The binder covers a mostly helical surface on an Hpt domain protein from Rosistilla, where a patch of nonpolar side chains is bordered by polar and charged ones. The binder is a helical miniprotein of 67 residues.

Target sequence: MSELPKDDKPWIDRLGECTGNHHESMVAVAEGLVMELPDVSQRLRVAIAGGTPKEIERYGHTLKSCLKYVSSGDEVALAEEIERCGRESRVSDAVALYDQLQPTVQAWQDRVQQWLDRQ

Starting binder: NNMTEEEFERAFKEIKEAIRIIKSVMDPDSLTPEAKRFLMGVAPRLIKAYGINPSPEEMEELKNIIN

Computed backbone of the complex, before any changes:
């Protein structure tokens, strides 16, 4: 899960589809992702550590939404399962799922930043 | 800067349409406050990129699209 494909074309095509294929819109969303992904991920970590199911559901949902701009794959499904853990008050299940997801979230932050640096 | 009223209106229309497309990727029926904040952060970035200065009423219009 933690290793992203080396080819940028698929995720850049996805970002384009999700923003109307205007370069300015792609850059605006990418900048938003670099800023928001670490914040939402940290809020989710705190919610899991504090055992607060409604916050787990809330931040899992938000993380899923943010990841949709770069992916339609496993990390989106994993964020959705974390959201479900919050909805169903399965806090202990969310711990392992978060540990699986966070390296991929970090990898997306880095990949998107690298692309932004070239714009 | 020689932006005409027509150029401004075109840019603002493009920004509104971009926000609608970007919002549609999320689940618009169950936006979390954080998702709304993300979308509200996108708007100033687009405004800066297009080089326009919307009025307070036009800014409220953008907020209404997000909410």
């Amino acid at each position: 899960m933690s290793e992203l494909p080396k080819d940028d074309k698929p995720w850049i095509d996805r970002l384009g589809e999700c923003t109307g294929n205007h370069h300015e819109s792609m850059v605006a969303v990418a900048e938003g992702l670099v800023m928001e992904l670490p914040d939402v991920s940290q809020r989710l970590r705190v919610a899991i550590a504090g055992g607060t199911p409604k916050e787990i559901e809330r931040y899992g949902h938000t993380l899923k939404s943010c990841l949709k701009y770069v992916s339609s794959g496993d990390e989106v499904a994993l964020a959705e399962e974390i959201e479900r853990c919050g909805r169903e008050s399965r806090v202990s299940d969310a711990v392992a799922l978060y540990d699986q997801l966070q390296p991929t979230v970090q990898a997306w932050q880095d990949r998107v930043q690298q692309w932004l640096d070239r714009q | 800067n020689n932006m005409t009223e027509e150029e401004f209106e075109r840019a603002f229309k493009e920004i509104k349409e971009a926000i609608r497309i970007i919002k549609s990727v999320m689940d618009p029926d169950s936006l979390t406050p954080e998702a709304k904040r993300f979308l509200m952060g996108v708007a100033p970035r687009l405004i800066k990129a297009y080089g326009i200065n919307p009025s307070p009423e036009e800014m409220e219009e953008l907020k209404n699209i997000i909410n």

The binder meets this surface with its first two helices and the loop between them. All complexes here are computer models, and the binding outcomes drawn from them are predictions, not measurements. Each step is compared with the parent sequence, the best design up to that point.

## Step 1: p.Thr32Val/p.Val42Ala

This variant is predicted to lose much of its affinity. In the binder's loop, Thr32 hydrogen-bonds to target Thr62 and rests against His61, whereas valine, lacking a hydroxyl, meets Arg58 instead. In helix 2, shortening Val42 gives up contact with target Val29. Either loss could be responsible.

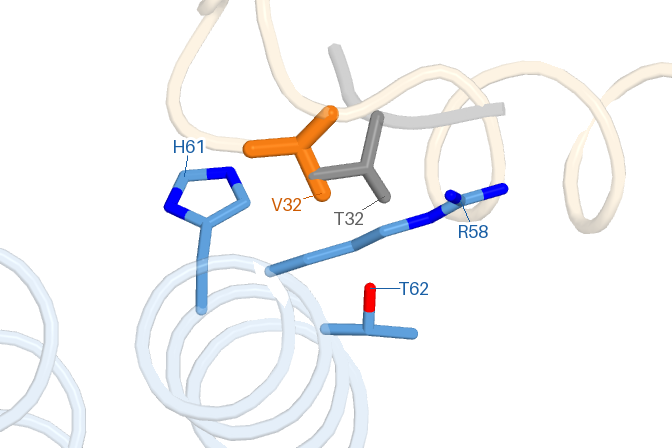
Replacement p.Thr32Val near target Arg58, His61 and Thr62, with the old side chain gray, the new one orange and target residues blue. Throughout, dashed lines are the polar contacts of just the one model drawn; the text goes by what most predictions agree on, which may be fewer bonds.

## Step 2: p.Ser30Tyr

We expect much weaker binding from p.Ser30Tyr. The loop serine's backbone hydrogen-bonds to target His61. Tyrosine instead engages target Arg43, Arg58 and Tyr59, and the binder docks differently, which suggests that the original arrangement accommodates the ring poorly.

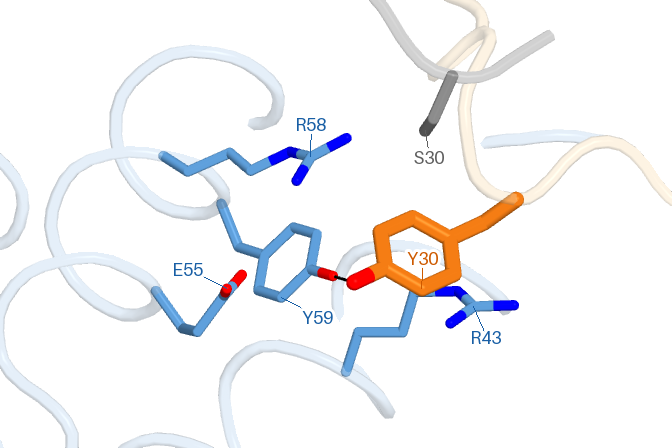
Replacement p.Ser30Tyr near target Arg43, Arg58 and Tyr59, with the old binder overlaid on the new pose.

## Step 3: p.Ile21Asn/p.Ser30Leu

All told, this variant binds more weakly in the model. Ile21 in helix 1 lies against target Thr19 and Gly20, which polar asparagine only grazes. Binder Leu30 keeps the backbone bond to target His61, so lost packing at position 21 is a plausible, though unisolated, cause.

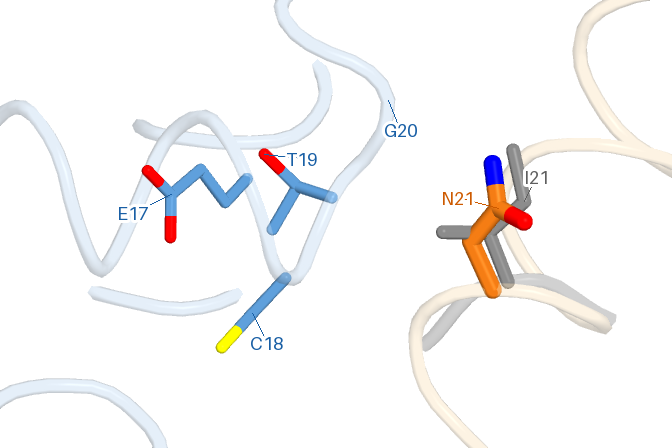
Replacement p.Ile21Asn beside target Cys18, Thr19 and Gly20.

## Step 4: p.Leu39Val

The p.Leu39Val variant is about equal to the parent sequence in predicted binding. Leu39 in helix 2 only brushes target Tyr69, and valine makes no lasting contact, so there is probably little to lose. The parent sequence stays.

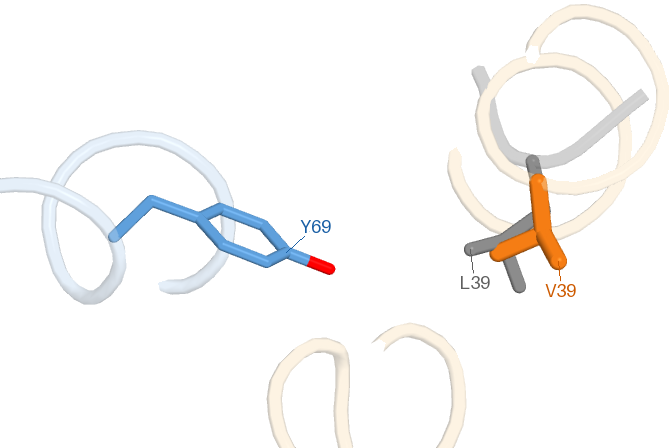
Replacement p.Leu39Val near target Tyr69.

## Step 5: p.Val25Glu

With p.Val25Glu, computed affinity falls sharply. Val25 in helix 1 nestles among target Cys18, Lys68 and Tyr69. Glutamate loses the lysine contact despite its opposite charge, and partly burying a carboxylate is probably costly.

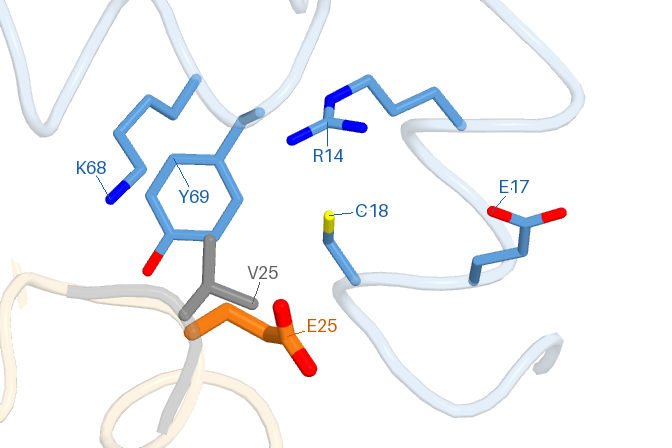
Replacement p.Val25Glu among target Cys18, Lys68 and Tyr69.

## Step 6: p.Ile22Phe/p.Glu34Met

This pair is predicted to cost a great deal of affinity. Ile22 in helix 1 contacts target Thr19, Val29 and Tyr69, while Glu34 in helix 2 forms a salt bridge with target Arg58. Methionine cannot supply that charge, but the variant cannot be placed reliably, so its contacts are unknown.

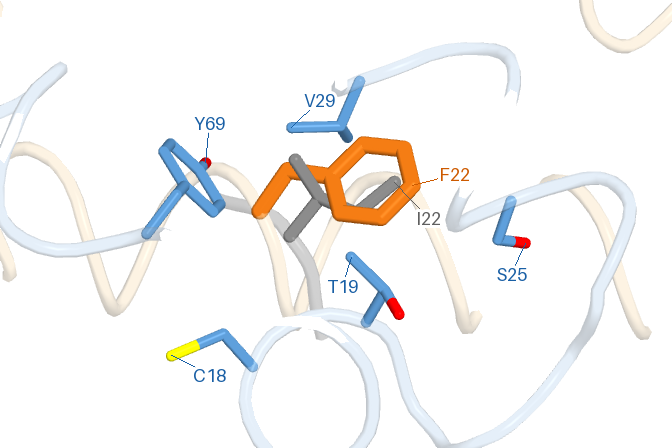
Replacement p.Ile22Phe with target Thr19, Val29 and Tyr69.

## Step 7: p.Ile21Tyr

We expect p.Ile21Tyr to show far weaker binding. Tyrosine keeps isoleucine's contacts with target Thr19 and Gly20, adds Cys18 and hydrogen-bonds to the Glu17 backbone. These contacts do not explain the loss.

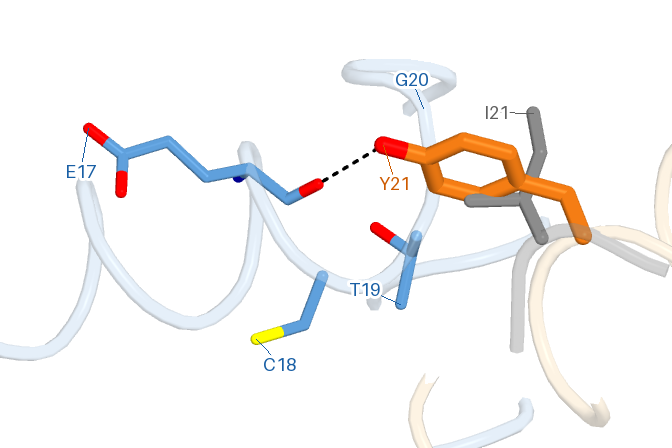
Replacement p.Ile21Tyr beside target Glu17, Cys18, Thr19 and Gly20.

## Step 8: p.Ala49Tyr

Overall, p.Ala49Tyr leaves modelled binding about the same and is not kept. Ala49 in helix 2 touches target Glu24. Tyrosine also reaches target Val27 and hydrogen-bonds to Glu31, perhaps gaining little because water competes for such bonds.

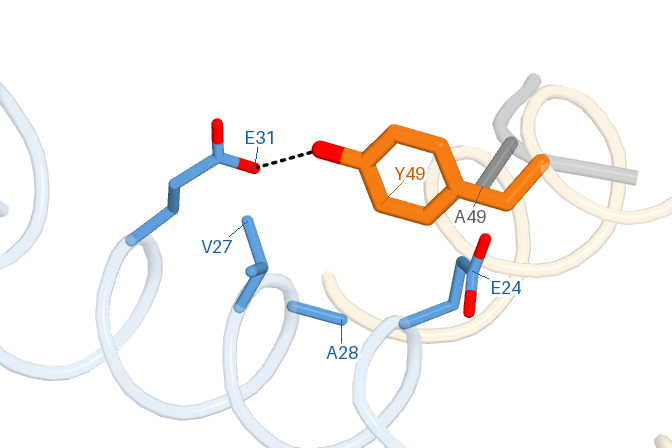
Replacement p.Ala49Tyr near target Glu24, Val27 and Glu31.

## Step 9: p.Ile22Tyr/p.Thr32Val

This variant is predicted to be a much weaker binder. It puts a large, polar-tipped ring where isoleucine meets target Val29 and Tyr69, and removes the loop hydroxyl that bonds to target Thr62. No dependable docking emerges, and the two effects cannot be separated.

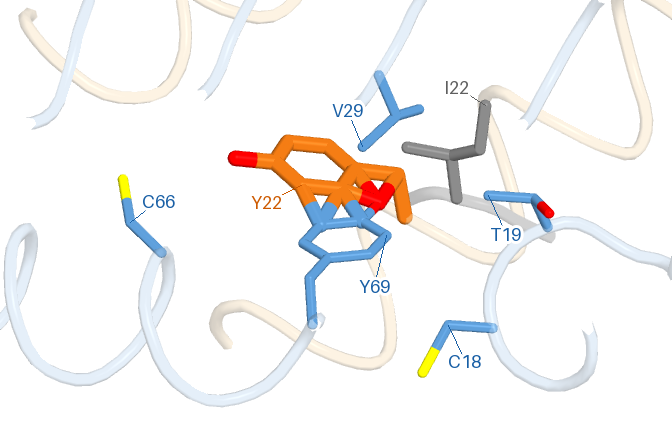
Replacement p.Ile22Tyr with target Thr19, Val29 and Tyr69.

## Step 10: p.Glu34Lys/p.Leu39Ile

With these replacements, computed affinity drops steeply. Binder Glu34 pairs with target Arg58 and lies against Tyr59 and Thr62, whereas lysine touches Met35 in a rearranged complex. Binder Ile39 makes no stable contact. Since valine is tolerated there, the charge reversal is the likelier cause.

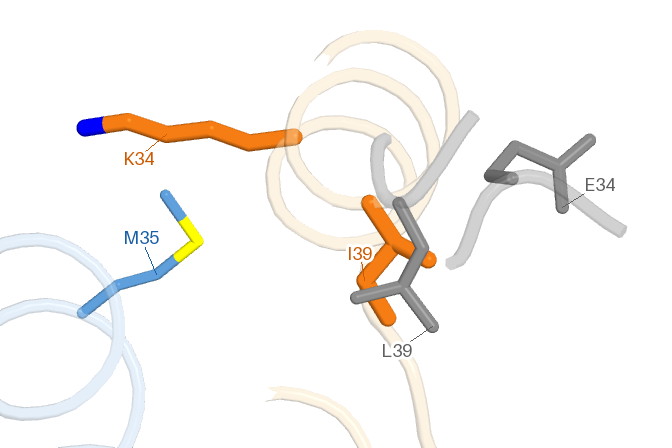
Replacements p.Glu34Lys/p.Leu39Ile with target Met35, the old binder overlaid on the new pose.

## Step 11: p.Arg37Glu

The p.Arg37Glu variant is predicted to lose affinity heavily. Arg37 in helix 2 forms salt bridges with target Glu36 and Asp39, despite the target's nearby Arg43. Glutamate finds no steady partner and the binder shifts, probably repelled by the two acids.

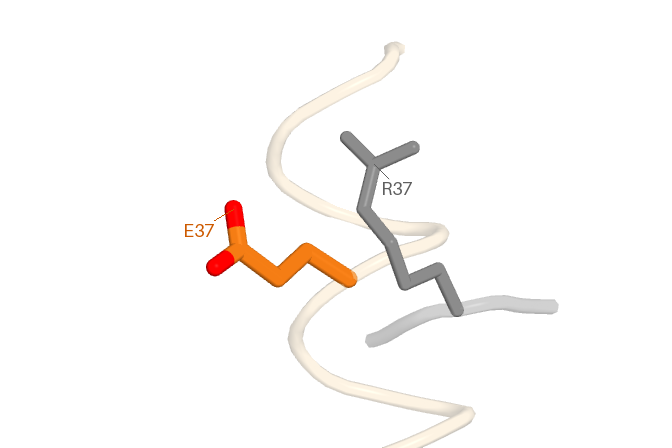
Replacement p.Arg37Glu, with the old binder overlaid on the new pose and no target residue close enough to draw.

## Step 12: p.Val25Tyr

Weaker binding is expected for p.Val25Tyr. Tyrosine still touches target Cys18 and gains a hydrogen bond to Glu17, but gives up Lys68 and Tyr69. Together with the glutamate result, this suggests a site suited to a compact nonpolar side chain.

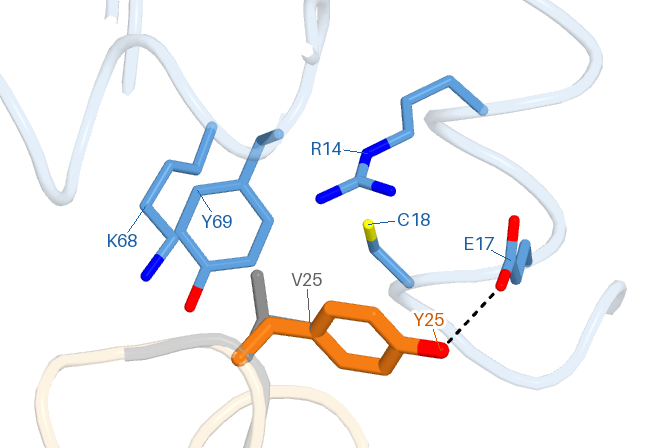
Replacement p.Val25Tyr near target Glu17, Cys18, Lys68 and Tyr69.

## Step 13: p.Ala35Glu

All told, p.Ala35Glu binds more strongly in the model and becomes the parent sequence. Ala35 in helix 2 scarcely reaches target Thr62. Glutamate lies against target Thr62 and Ser65 and hydrogen-bonds to His61 and Ser65, so its length and carboxylate seem to suit this polar patch. Binder Val25 also gains a backbone bond to target Lys68.

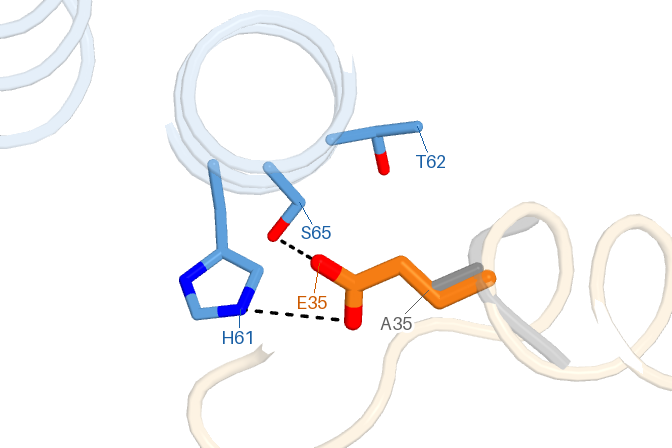
Replacement p.Ala35Glu beside target His61, Thr62 and Ser65.

## Step 14: p.Phe38Gln

The p.Phe38Gln variant is predicted to be a far weaker binder than the new parent sequence. Phe38 in helix 2 covers target Val29, Gly32, Leu33, Glu36 and Tyr69. With glutamine the binder's placement becomes uncertain, suggesting that the ring anchors it on this largely nonpolar patch.

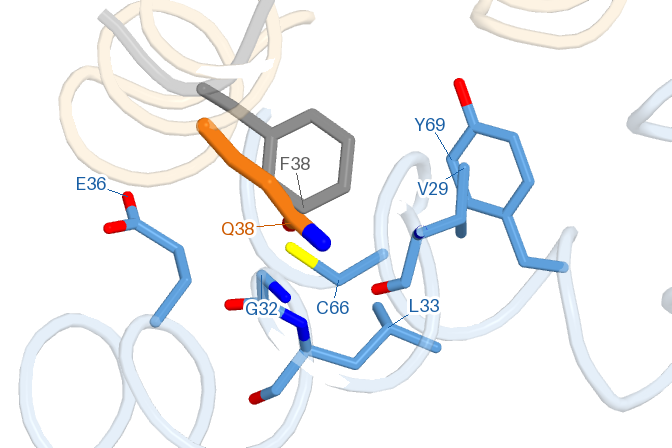
Replacement p.Phe38Gln, overlaid on the earlier pose, among target Val29, Gly32, Leu33, Glu36 and Tyr69.

## Step 15: p.Ala18Gln

With p.Ala18Gln, computed affinity roughly matches that of the parent sequence, which stays. Ala18 in helix 1 grazes target Ser25, while glutamine hydrogen-bonds to it and touches His22. Losses elsewhere, including binder Val25's bond to target Lys68, may offset the gains.

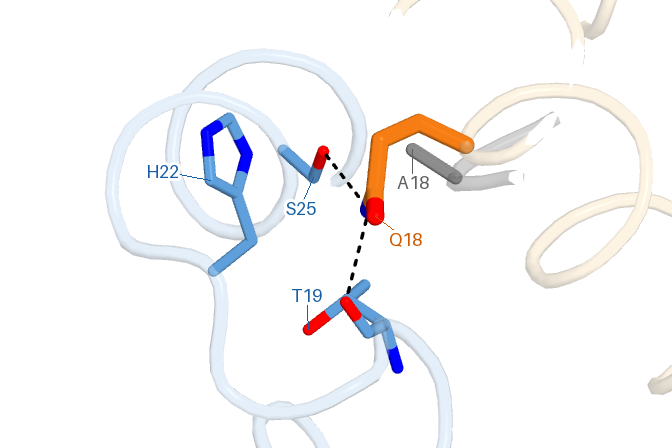
Replacement p.Ala18Gln near target Thr19, His22 and Ser25.

## Step 16: p.Glu14Thr/p.Glu60Gln

This variant is predicted to gain affinity, and both replacements join the parent sequence. Neither glutamate has a lasting target contact. Thr14 in helix 1 now rests on target His22, and binder Tyr50 meets target Glu24, while Gln60 in helix 3 stays out of the interface. New packing or reduced negative charge may help, but neither replacement is tested alone.

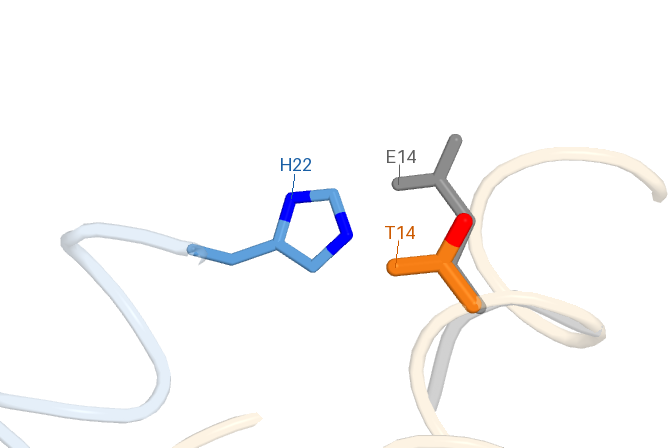
Replacement p.Glu14Thr beside target His22.

## Step 17: p.Met26Phe/p.Glu34Ala

We expect much weaker binding from this pair. In the loop, Phe26 keeps methionine's contact with target Tyr69 and adds Ser65. Binder Ala34 loses the salt bridge to target Arg58 and the contact with Tyr59. Every variant lacking Glu34 fares badly, which implicates it, although each carries a second replacement.

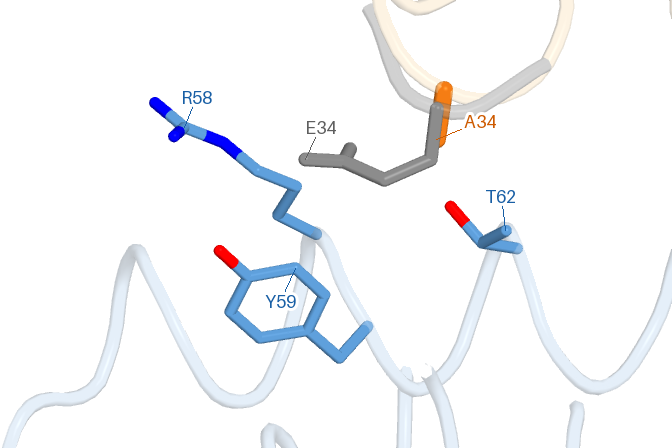
Replacement p.Glu34Ala near target Arg58, Tyr59 and Thr62.

## Step 18: p.Leu62Ile

On balance, p.Leu62Ile binds much as before in the model and is not adopted. Neither side chain at this helix 3 position holds any contact with the target, consistent with a neutral exchange.

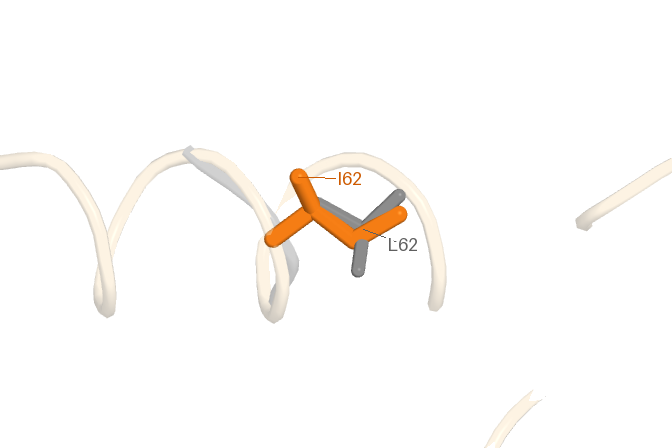
Replacement p.Leu62Ile, with no target residue close enough to draw.

## Step 19: p.Ile21Met/p.Ile22Phe

This variant is predicted to be a weaker binder. Both side chains keep the isoleucines' partners, with methionine adding target Cys18 and phenylalanine adding Ser25. However, binder Thr14 and Tyr50 lose their packing, and Val25 its backbone bond. The new side chains may nudge neighboring contacts apart.

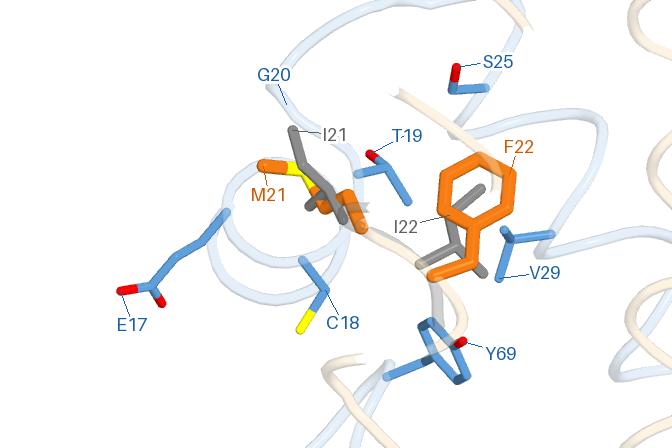
Replacements p.Ile21Met/p.Ile22Phe among target Cys18, Thr19, Gly20, Ser25, Val29 and Tyr69.

## The design and its target

The best design carries p.Glu14Thr/p.Ala35Glu/p.Glu60Gln. It is predicted to bind far better than the starting binder, and its interface is modelled with confidence.

Final binder: NNMTEEEFERAFKTIKEAIRIIKSVMDPDSLTPEEKRFLMGVAPRLIKAYGINPSPEEMQELKNIIN

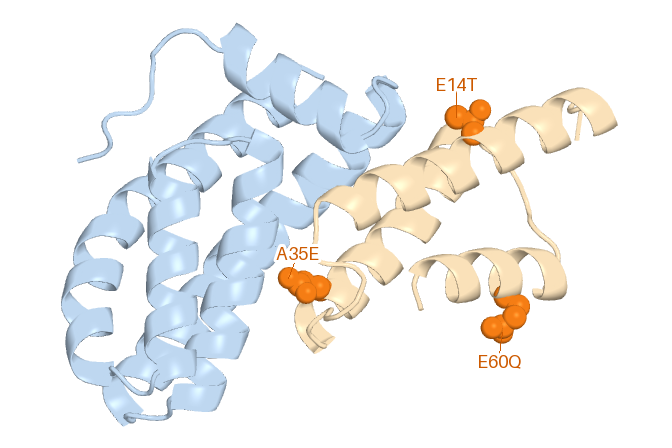
The final complex, with the target pale blue, the binder pale orange and the side chains changed from the start as orange spheres.

The predictions favor a nonpolar center on the binder: aromatic Phe38 over target Val29, Leu33 and Tyr69, compact Val25 beside it, and isoleucines at positions 21 and 22, although position 22 is only changed in pairs.

Around that center, they favor matched polar partners. Binder Arg37 faces target Glu36 and Asp39, and binder Glu35 reaches target His61 and Ser65. Paired replacements also support acidic Glu34 opposite target Arg58, the Thr32 hydroxyl beside target Thr62, and binder Thr14 together with Gln60. Binder positions 18, 39, 49 and 62 tolerate the single replacements tried, without clear benefit.

The models argue against reversing the salt-bridge charges, placing polar side chains at binder positions 25 and 38, and introducing bulky tyrosine at 21, 25 or 30, even where it offers a new hydrogen bond.